# Nanobody design against a DUF6385 domain-containing protein

The target was the DUF6385 domain-containing protein of *Brockia lithotrophica*.

Target sequence: MRKTWRRPKCWPACRRPRIWPTIVWNVLPPFCLGPAFHEEFFPNVSVTYERLELLAQRTALDTMYSYAVVNRGEAPVVAQVEISPDGVHYAPDESISVQPHTTGVLVPKRYLRYTRLVLRTLQPAQMSLVDVYFQAQTRMQTDR

Starting nanobody, numbered sequentially along the chain: EVQLVESGGGLVQAGGSLRLSCVASGINIKGHLMAWYRQPPGNERDWVATIDTQGTSYADSVKGRFTVSRDNAKNTLYLQMNSLEPEDTATYYCWDYRYDIWGQGTLVTVSS

Backbone model:
């Protein structure tokens, strides 16, 4: 009954179409942007001793994001976040080992424009199967 | 200029104990996923133990006998090896996963 507190709602109508006539963009006021959730799911990822890089996420506007790695297999899986300013040059960030039949969560300590997850097992004969979730919240500037 | 240097290996009788050290320079190992591997004579490198921010894990062959730990103030990774068996004879290597760097190794020989 009682959830009556309301902020002015700029979501989701605050963004403009991706391709607009250039002239309109030159004089526009600041966007009214609210928080947005976005996610990516990588199901049934086969992980071996070979380094596996998942597709990078564009994280420039994300204020909070996490990877969750669900290890459904029988070998430990090492998961490492890598971050990049340009999508080409990556640096390592947080790393964990996700034990068989457990879920591990990684939260990057730093962020740059691109973030990806890198996976591998610890021994050449080891294989595992994982599901990976990327989940993120943006903080958008509100209209003044 | 980034190095991992293992030490503490040697000859020990079965049932004995050794503590290996891996001193890092040029990097800070705090919070890194690090591991010990070993290479028995004439064989491939095998994973032994891992330490990360969530805890430690061990290969089945060493569970209960080996303990990996880290002293961040000394920038050093340790492997405490107890109840040593001749099958533990190998060159032991320290590995930093973040930068994919290895030490030079330290030889452990366990005699019966």
């Amino acid at each position: 009954m009682r959830k009556t507190w309301r902020r002015p709602k700029c979501w989701p109508a605050c963004r403009r179409p991706r391709i607009w006539p250039t002239i309109v963009w030159n004089v526009l006021p600041p966007f009214c942007l609210g928080p947005a959730f976005h996610e990516e799911f990588f199901p049934n990822v086969s992980v071996t001793y070979e380094r596996l890089e998942l597709l990078a996420q564009r994280t420039a506007l994300d204020t909070m994001y996490s990877y969750a790695v669900v290890n459904r297999g029988e070998a430990p899986v090492v998961a490492q976040v890598e971050i990049s300013p340009d999508g080409v040059h990556y640096a390592p960030d947080e790393s964990i080992s996700v034990q068989p039949h457990t879920t591990g969560v990684l939260v990057p300590k730093r962020y740059l424009r691109y973030t990806r997850l890198v996976l591998r097992t610890l021994q050449p004969a080891q294989m595992s199967l994982v599901d990976v979730y990327f989940q993120a919240q943006t903080r958008m500037q509100t209209d003044r | 200029e980034v190095q991992l240097v293992e030490s503490g290996g040697g000859l020990v009788q079965a049932g004995g104990s050794l503590r290996l050290s891996c001193v890092a320079s040029g990097i800070n190992i705090k919070g890194h996923l690090m591991a010990w591997y070993r290479q028995p004579p004439g064989n491939e490198r095998d994973w032994v133990a891992t330490i990360d921010t969530q805890g430690t894990s061990y290969a089945d062959s060493v569970k209960g006998r080996f303990t990996v730990s880290r002293d961040n103030a000394k920038n050093t990774l340790y492997l405490q090896m107890n109840s040593l068996e001749p099958e533990d004879t190998a060159t032991y290597y320290c590995w930093d996963y973040r930068y994919d760097i290895w030490g030079q190794g330290t030889l452990v020989t366990v005699s019966s």

All structures and binding effects here were computed, not measured, and may be mistaken.

## 1. Positions 33 and 98

Swapping leucine 33 to tyrosine and arginine 98 to histidine was predicted to be very damaging. In the parent, the starting nanobody, Leu33 (CDR1) lay against the target's Val78 and Ser95 to Ser97. Arg98 (CDR3) touched target Pro92 and hydrogen-bonded to the Asp93 backbone. The variant had no reliable pose, leaving the cause open.

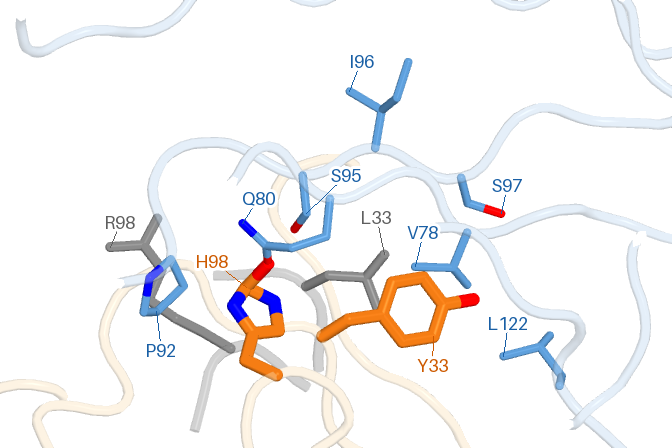
Leucine 33 to tyrosine and arginine 98 to histidine, with old side chains gray, new ones orange, and target residues including Val78, Pro92 and Ser95 blue. Dashes in these pictures mark polar contacts in a single prediction; the discussion ignores those that don't recur across predictions.

## 2. Positions 52, 53 and 98

Aspartate 52 to threonine, threonine 53 to isoleucine and arginine 98 to phenylalanine together scored far below the parent. In CDR2, Asp52 had touched target Ile96 and hydrogen-bonded to the Ser97 backbone, while Thr53 only grazed that strand. The new placement was too uncertain to interpret.

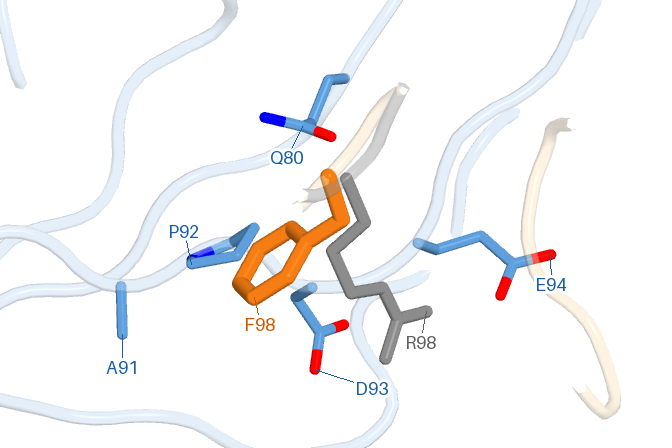
Arginine 98 to phenylalanine, overlaid on the parent's pose near target Pro92 and Asp93.

## 3. Positions 33, 52 and 57

With leucine 33 to histidine, aspartate 52 to asparagine and serine 57 to tyrosine, predicted binding was much worse. Ser57 (CDR2) had rested against target Gln99. Both rings added bulk at contact positions, but no dependable model showed whether that mattered.

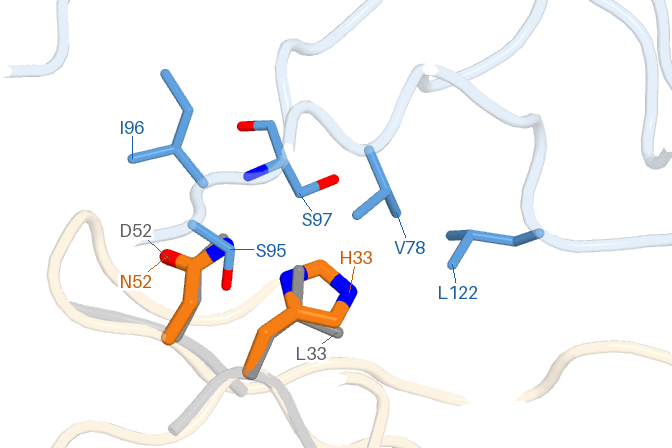
Leucine 33 to histidine and aspartate 52 to asparagine, by target Val78 and Ile96.

## 4. Position 57

Serine 57 to aspartate alone was predicted to be strongly damaging. It put a negative charge where a neutral residue had met target Gln99. The pose became uncertain, so contacts offered no explanation.

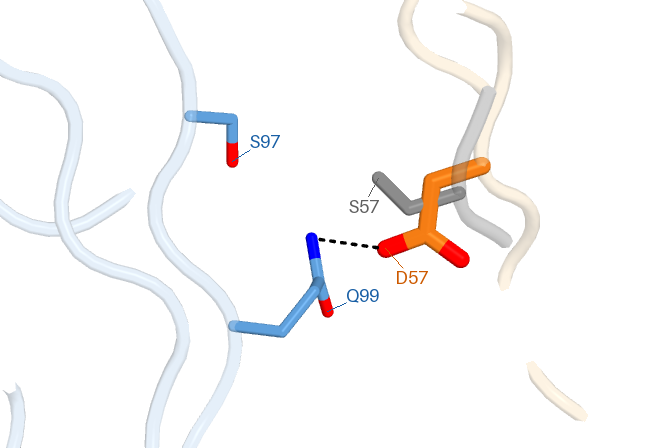
Serine 57 to aspartate, beside target Ser97 and Gln99.

## 5. Positions 52 and 97

Aspartate 52 to glutamate with tyrosine 97 to tryptophan scored well below the parent. Tyr97 (CDR3) had lain across the target's Val78, Gln80, Ser95 and Arg120. Both replacements were larger, so crowding was possible, though no trustworthy pose emerged.

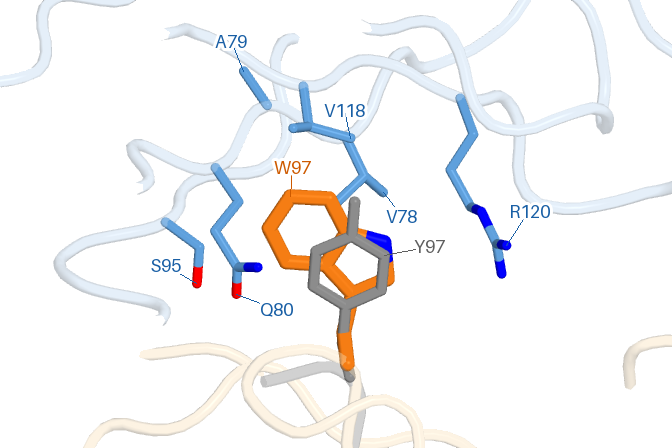
Tyrosine 97 to tryptophan, among target Val78, Gln80 and Arg120.

## 6. Positions 52 and 54

Changing aspartate 52 to asparagine and glutamine 54 to asparagine was predicted to weaken binding greatly. Both original CDR2 residues had touched target Ile96. Although the swaps were chemically modest, the variant could not be placed with confidence.

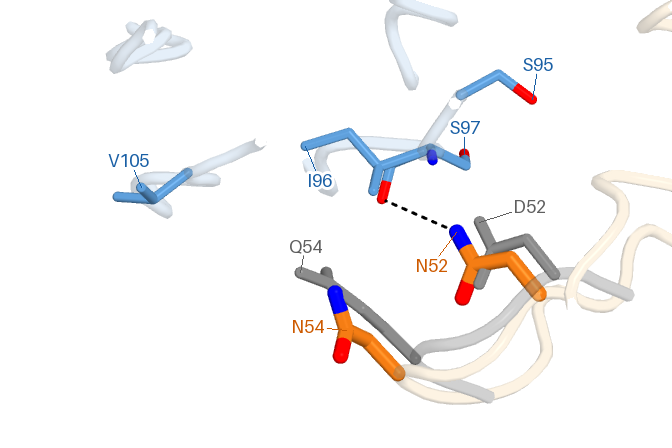
Aspartate 52 and glutamine 54, each to asparagine, around target Ile96 and Ser97.

## 7. Position 53

Threonine 53 to isoleucine was predicted to be tolerated, scoring about level with the parent. The larger, nonpolar side chain turned a glancing contact into packing against target Ile96, without evident benefit. The swap was not kept.

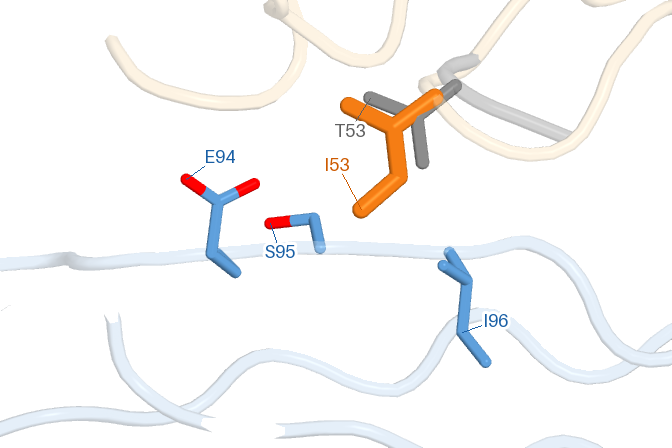
Threonine 53 to isoleucine, alongside target Glu94, Ser95 and Ile96.

## 8. Position 52

On its own, aspartate 52 to threonine scored far below the parent. This nanobody may have relied on Asp52's hydrogen bond to the target's Ser97 backbone, but there was no credible new pose to confirm it.

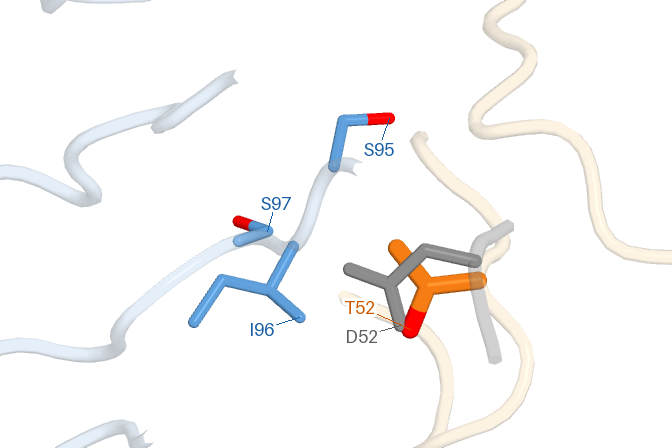
Aspartate 52 to threonine, facing target Ser95, Ile96 and Ser97.

## 9. Position 54

Glutamine 54 to threonine left predicted binding about unchanged. The shorter residue still lay against target Ile96, suggesting that this contact did not need glutamine's length. The parent was retained.

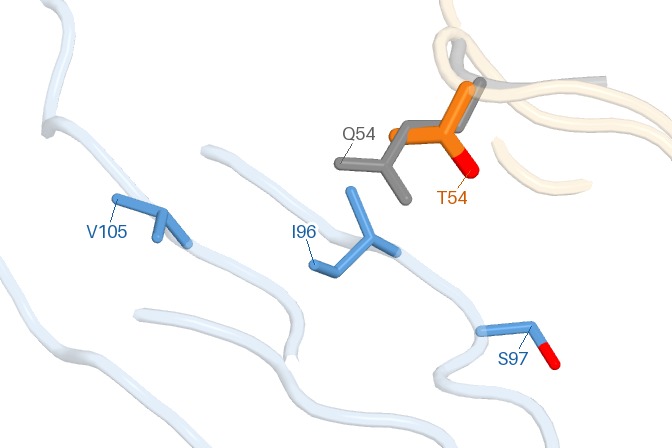
Glutamine 54 to threonine, near target Ile96 and Val105.

## 10. Positions 50, 52 and 97

Threonine 50 to isoleucine, aspartate 52 to asparagine and tyrosine 97 to isoleucine were jointly predicted to be very damaging. Thr50 (CDR2) had only brushed target Ser97 and Leu122, whereas the other two residues made firm contacts. No convincing complex formed, and the effects could not be separated.

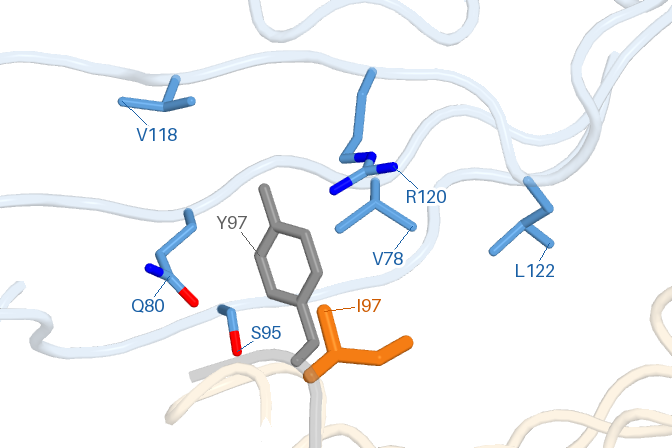
Tyrosine 97 to isoleucine, with target Val78, Gln80 and Arg120.

## 11. Positions 31, 57 and 98

Glycine 31 to methionine, serine 57 to aspartate and arginine 98 to phenylalanine were together predicted to be advantageous, and this variant became the parent. Met31 (CDR1) reached target Asp93 and Glu94, where glycine had made no steady contact. Asp57 hydrogen-bonded to target Ser97 and Gln99. Phe98 gave up arginine's backbone hydrogen bond but settled against the target's Glu82, Tyr90, Ala91 and Pro92, and removed a positive charge near target Arg110.

Binder His32 also gained contact with target Pro92, while binder Leu33 left target Ile96 and Ser97. No single swap could be credited. Since Asp57 alone had scored poorly, its effect apparently depended on the accompanying changes.

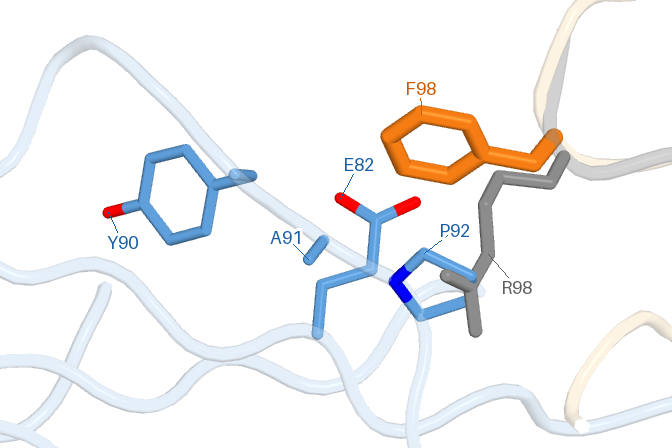
Arginine 98 to phenylalanine, with the old binder overlaid on the new pose, at target Glu82, Tyr90, Ala91 and Pro92.

## 12. Position 53

In the new parent, threonine 53 to isoleucine was predicted to bind far worse. Thr53 now hydrogen-bonded to target Glu94 and the Ser95 backbone. Losing its hydroxyl may have been costly in this setting, although the variant's pose was unresolved.

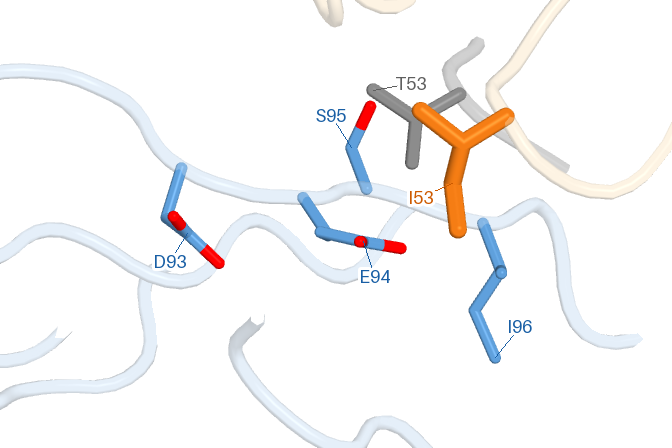
Threonine 53 to isoleucine, by target Asp93 through Ile96.

## 13. Position 52

Aspartate 52 to threonine scored far above the parent and was carried forward. Thr52 still touched target Ser95 and Ile96, but hydrogen-bonded to the backbone of Ser95 instead of Ser97. Binder Gln54 gained a backbone-to-backbone bond with target Ser95. A small, neutral hydroxyl residue plausibly let CDR2 fit this strand more closely, given the swaps acquired since step 8.

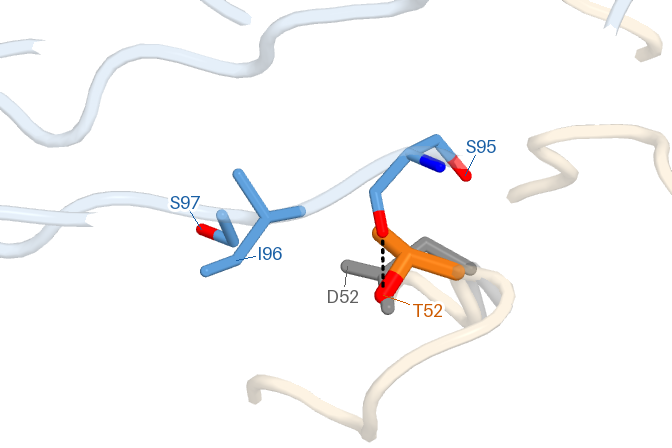
Aspartate 52 to threonine, against target Ser95, Ile96 and Ser97.

## 14. Positions 53 and 97

Threonine 53 to isoleucine with tyrosine 97 to leucine was predicted to bind better, giving the next parent. Ile53 lost the hydroxyl's hydrogen bonds but stayed against target Glu94 and kept its backbone bond to Ser95. Binder Gln54 now hydrogen-bonded to target Glu94, perhaps making up for the loss.

Leu97 retained target Gln80 and Arg120 but dropped Val78 and Val118. Binder Leu33 gained a backbone bond to target Gln80, and binder Met31 traded target Glu94 for Lys109. The gain could not be assigned to either swap.

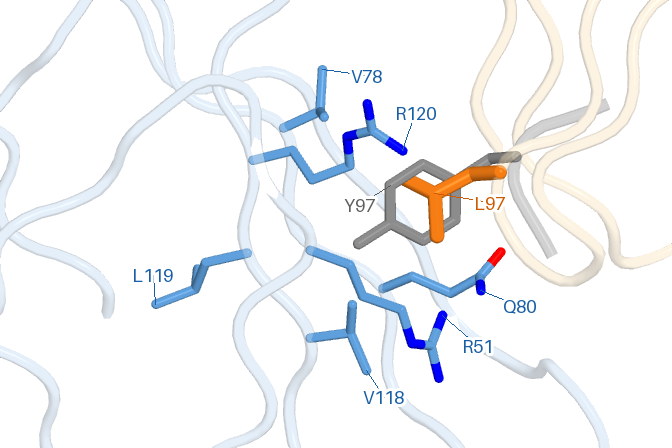
Tyrosine 97 to leucine, amid target Val78, Gln80, Val118 and Arg120.

## 15. Positions 32, 53 and 100

Histidine 32 to isoleucine, isoleucine 53 to alanine and aspartate 100 to glutamine scored below the parent, which was kept. Ile32 and Ala53 preserved their predecessors' contacts. Neutral Gln100 (CDR3) lost the salt bridge to target Arg120 and touched Arg51 instead. That loss may have contributed, as may the loss of binder Gln54's backbone pairing with target Ser95.

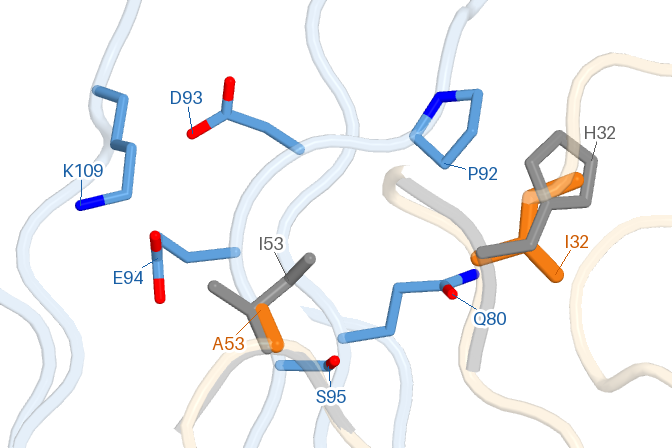
Isoleucine 53 to alanine and histidine 32 to isoleucine, near target Pro92, Glu94 and Ser95.

## 16. Positions 53 and 98

Isoleucine 53 to threonine with phenylalanine 98 to proline was predicted to be damaging and was not adopted. Thr53 regained its hydrogen bonds, but the smaller Pro98 touched only target Gln80 and Pro92, leaving Glu82, Tyr90 and Ala91. Binder Gln54 again lost its backbone pairing with target Ser95. Reduced packing at 98 was a plausible cause, though it was not isolated.

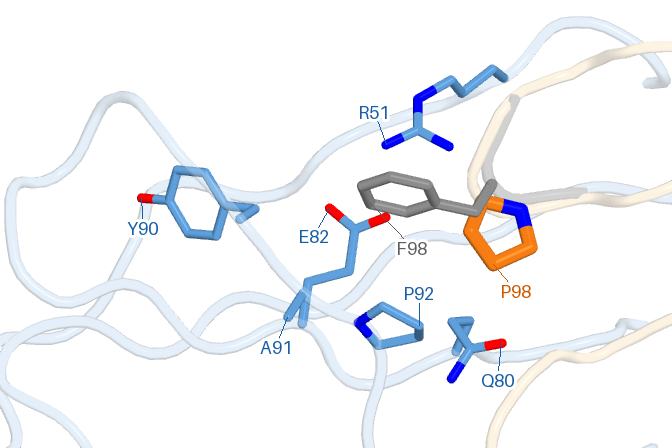
Phenylalanine 98 to proline, beside target Gln80, Glu82, Tyr90 and Pro92.

## What the predictions favored

The best design came from step 14, carrying Met31, Thr52, Ile53, Asp57, Leu97 and Phe98. It scored far above the start, with a confidently modelled interface.

Its sequence: EVQLVESGGGLVQAGGSLRLSCVASGINIKMHLMAWYRQPPGNERDWVATITIQGTDYADSVKGRFTVSRDNAKNTLYLQMNSLEPEDTATYYCWDLFYDIWGQGTLVTVSS

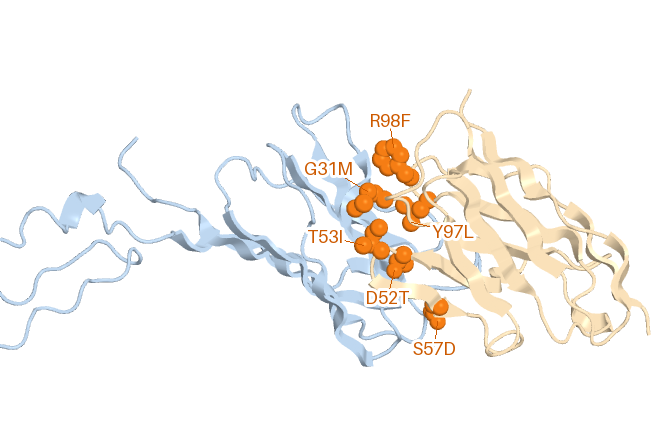
The final complex, with the target pale blue, the binder pale orange and side chains that differ from the start as orange spheres.

The predictions favored CDR2 lying along the target's Glu94 to Ser97 strand. This involved a small hydroxyl residue at binder position 52, backbone bonds from 53 and 54 to target Ser95, and a hydrogen-bond acceptor at 57 for target Ser97 and Gln99.

Elsewhere, the preferred binder had an aromatic ring at 98 against target Tyr90 to Pro92, with methionine at 31 and leucines at 33 and 97 supplying further packing. An acid at 100 paired with target Arg120. Binder Trp95 also touched that arginine, and framework Tyr37 and Trp47 met target Leu122, though these three were never varied.

Choices to avoid, seen only in combinations, included rings at 33, asparagine or glutamate at 52, proline at 98 and a neutral residue at 100. Thr52, Ile53 and Asp57 each scored poorly alone in some parent, so the predictions favored them only with suitable accompanying swaps.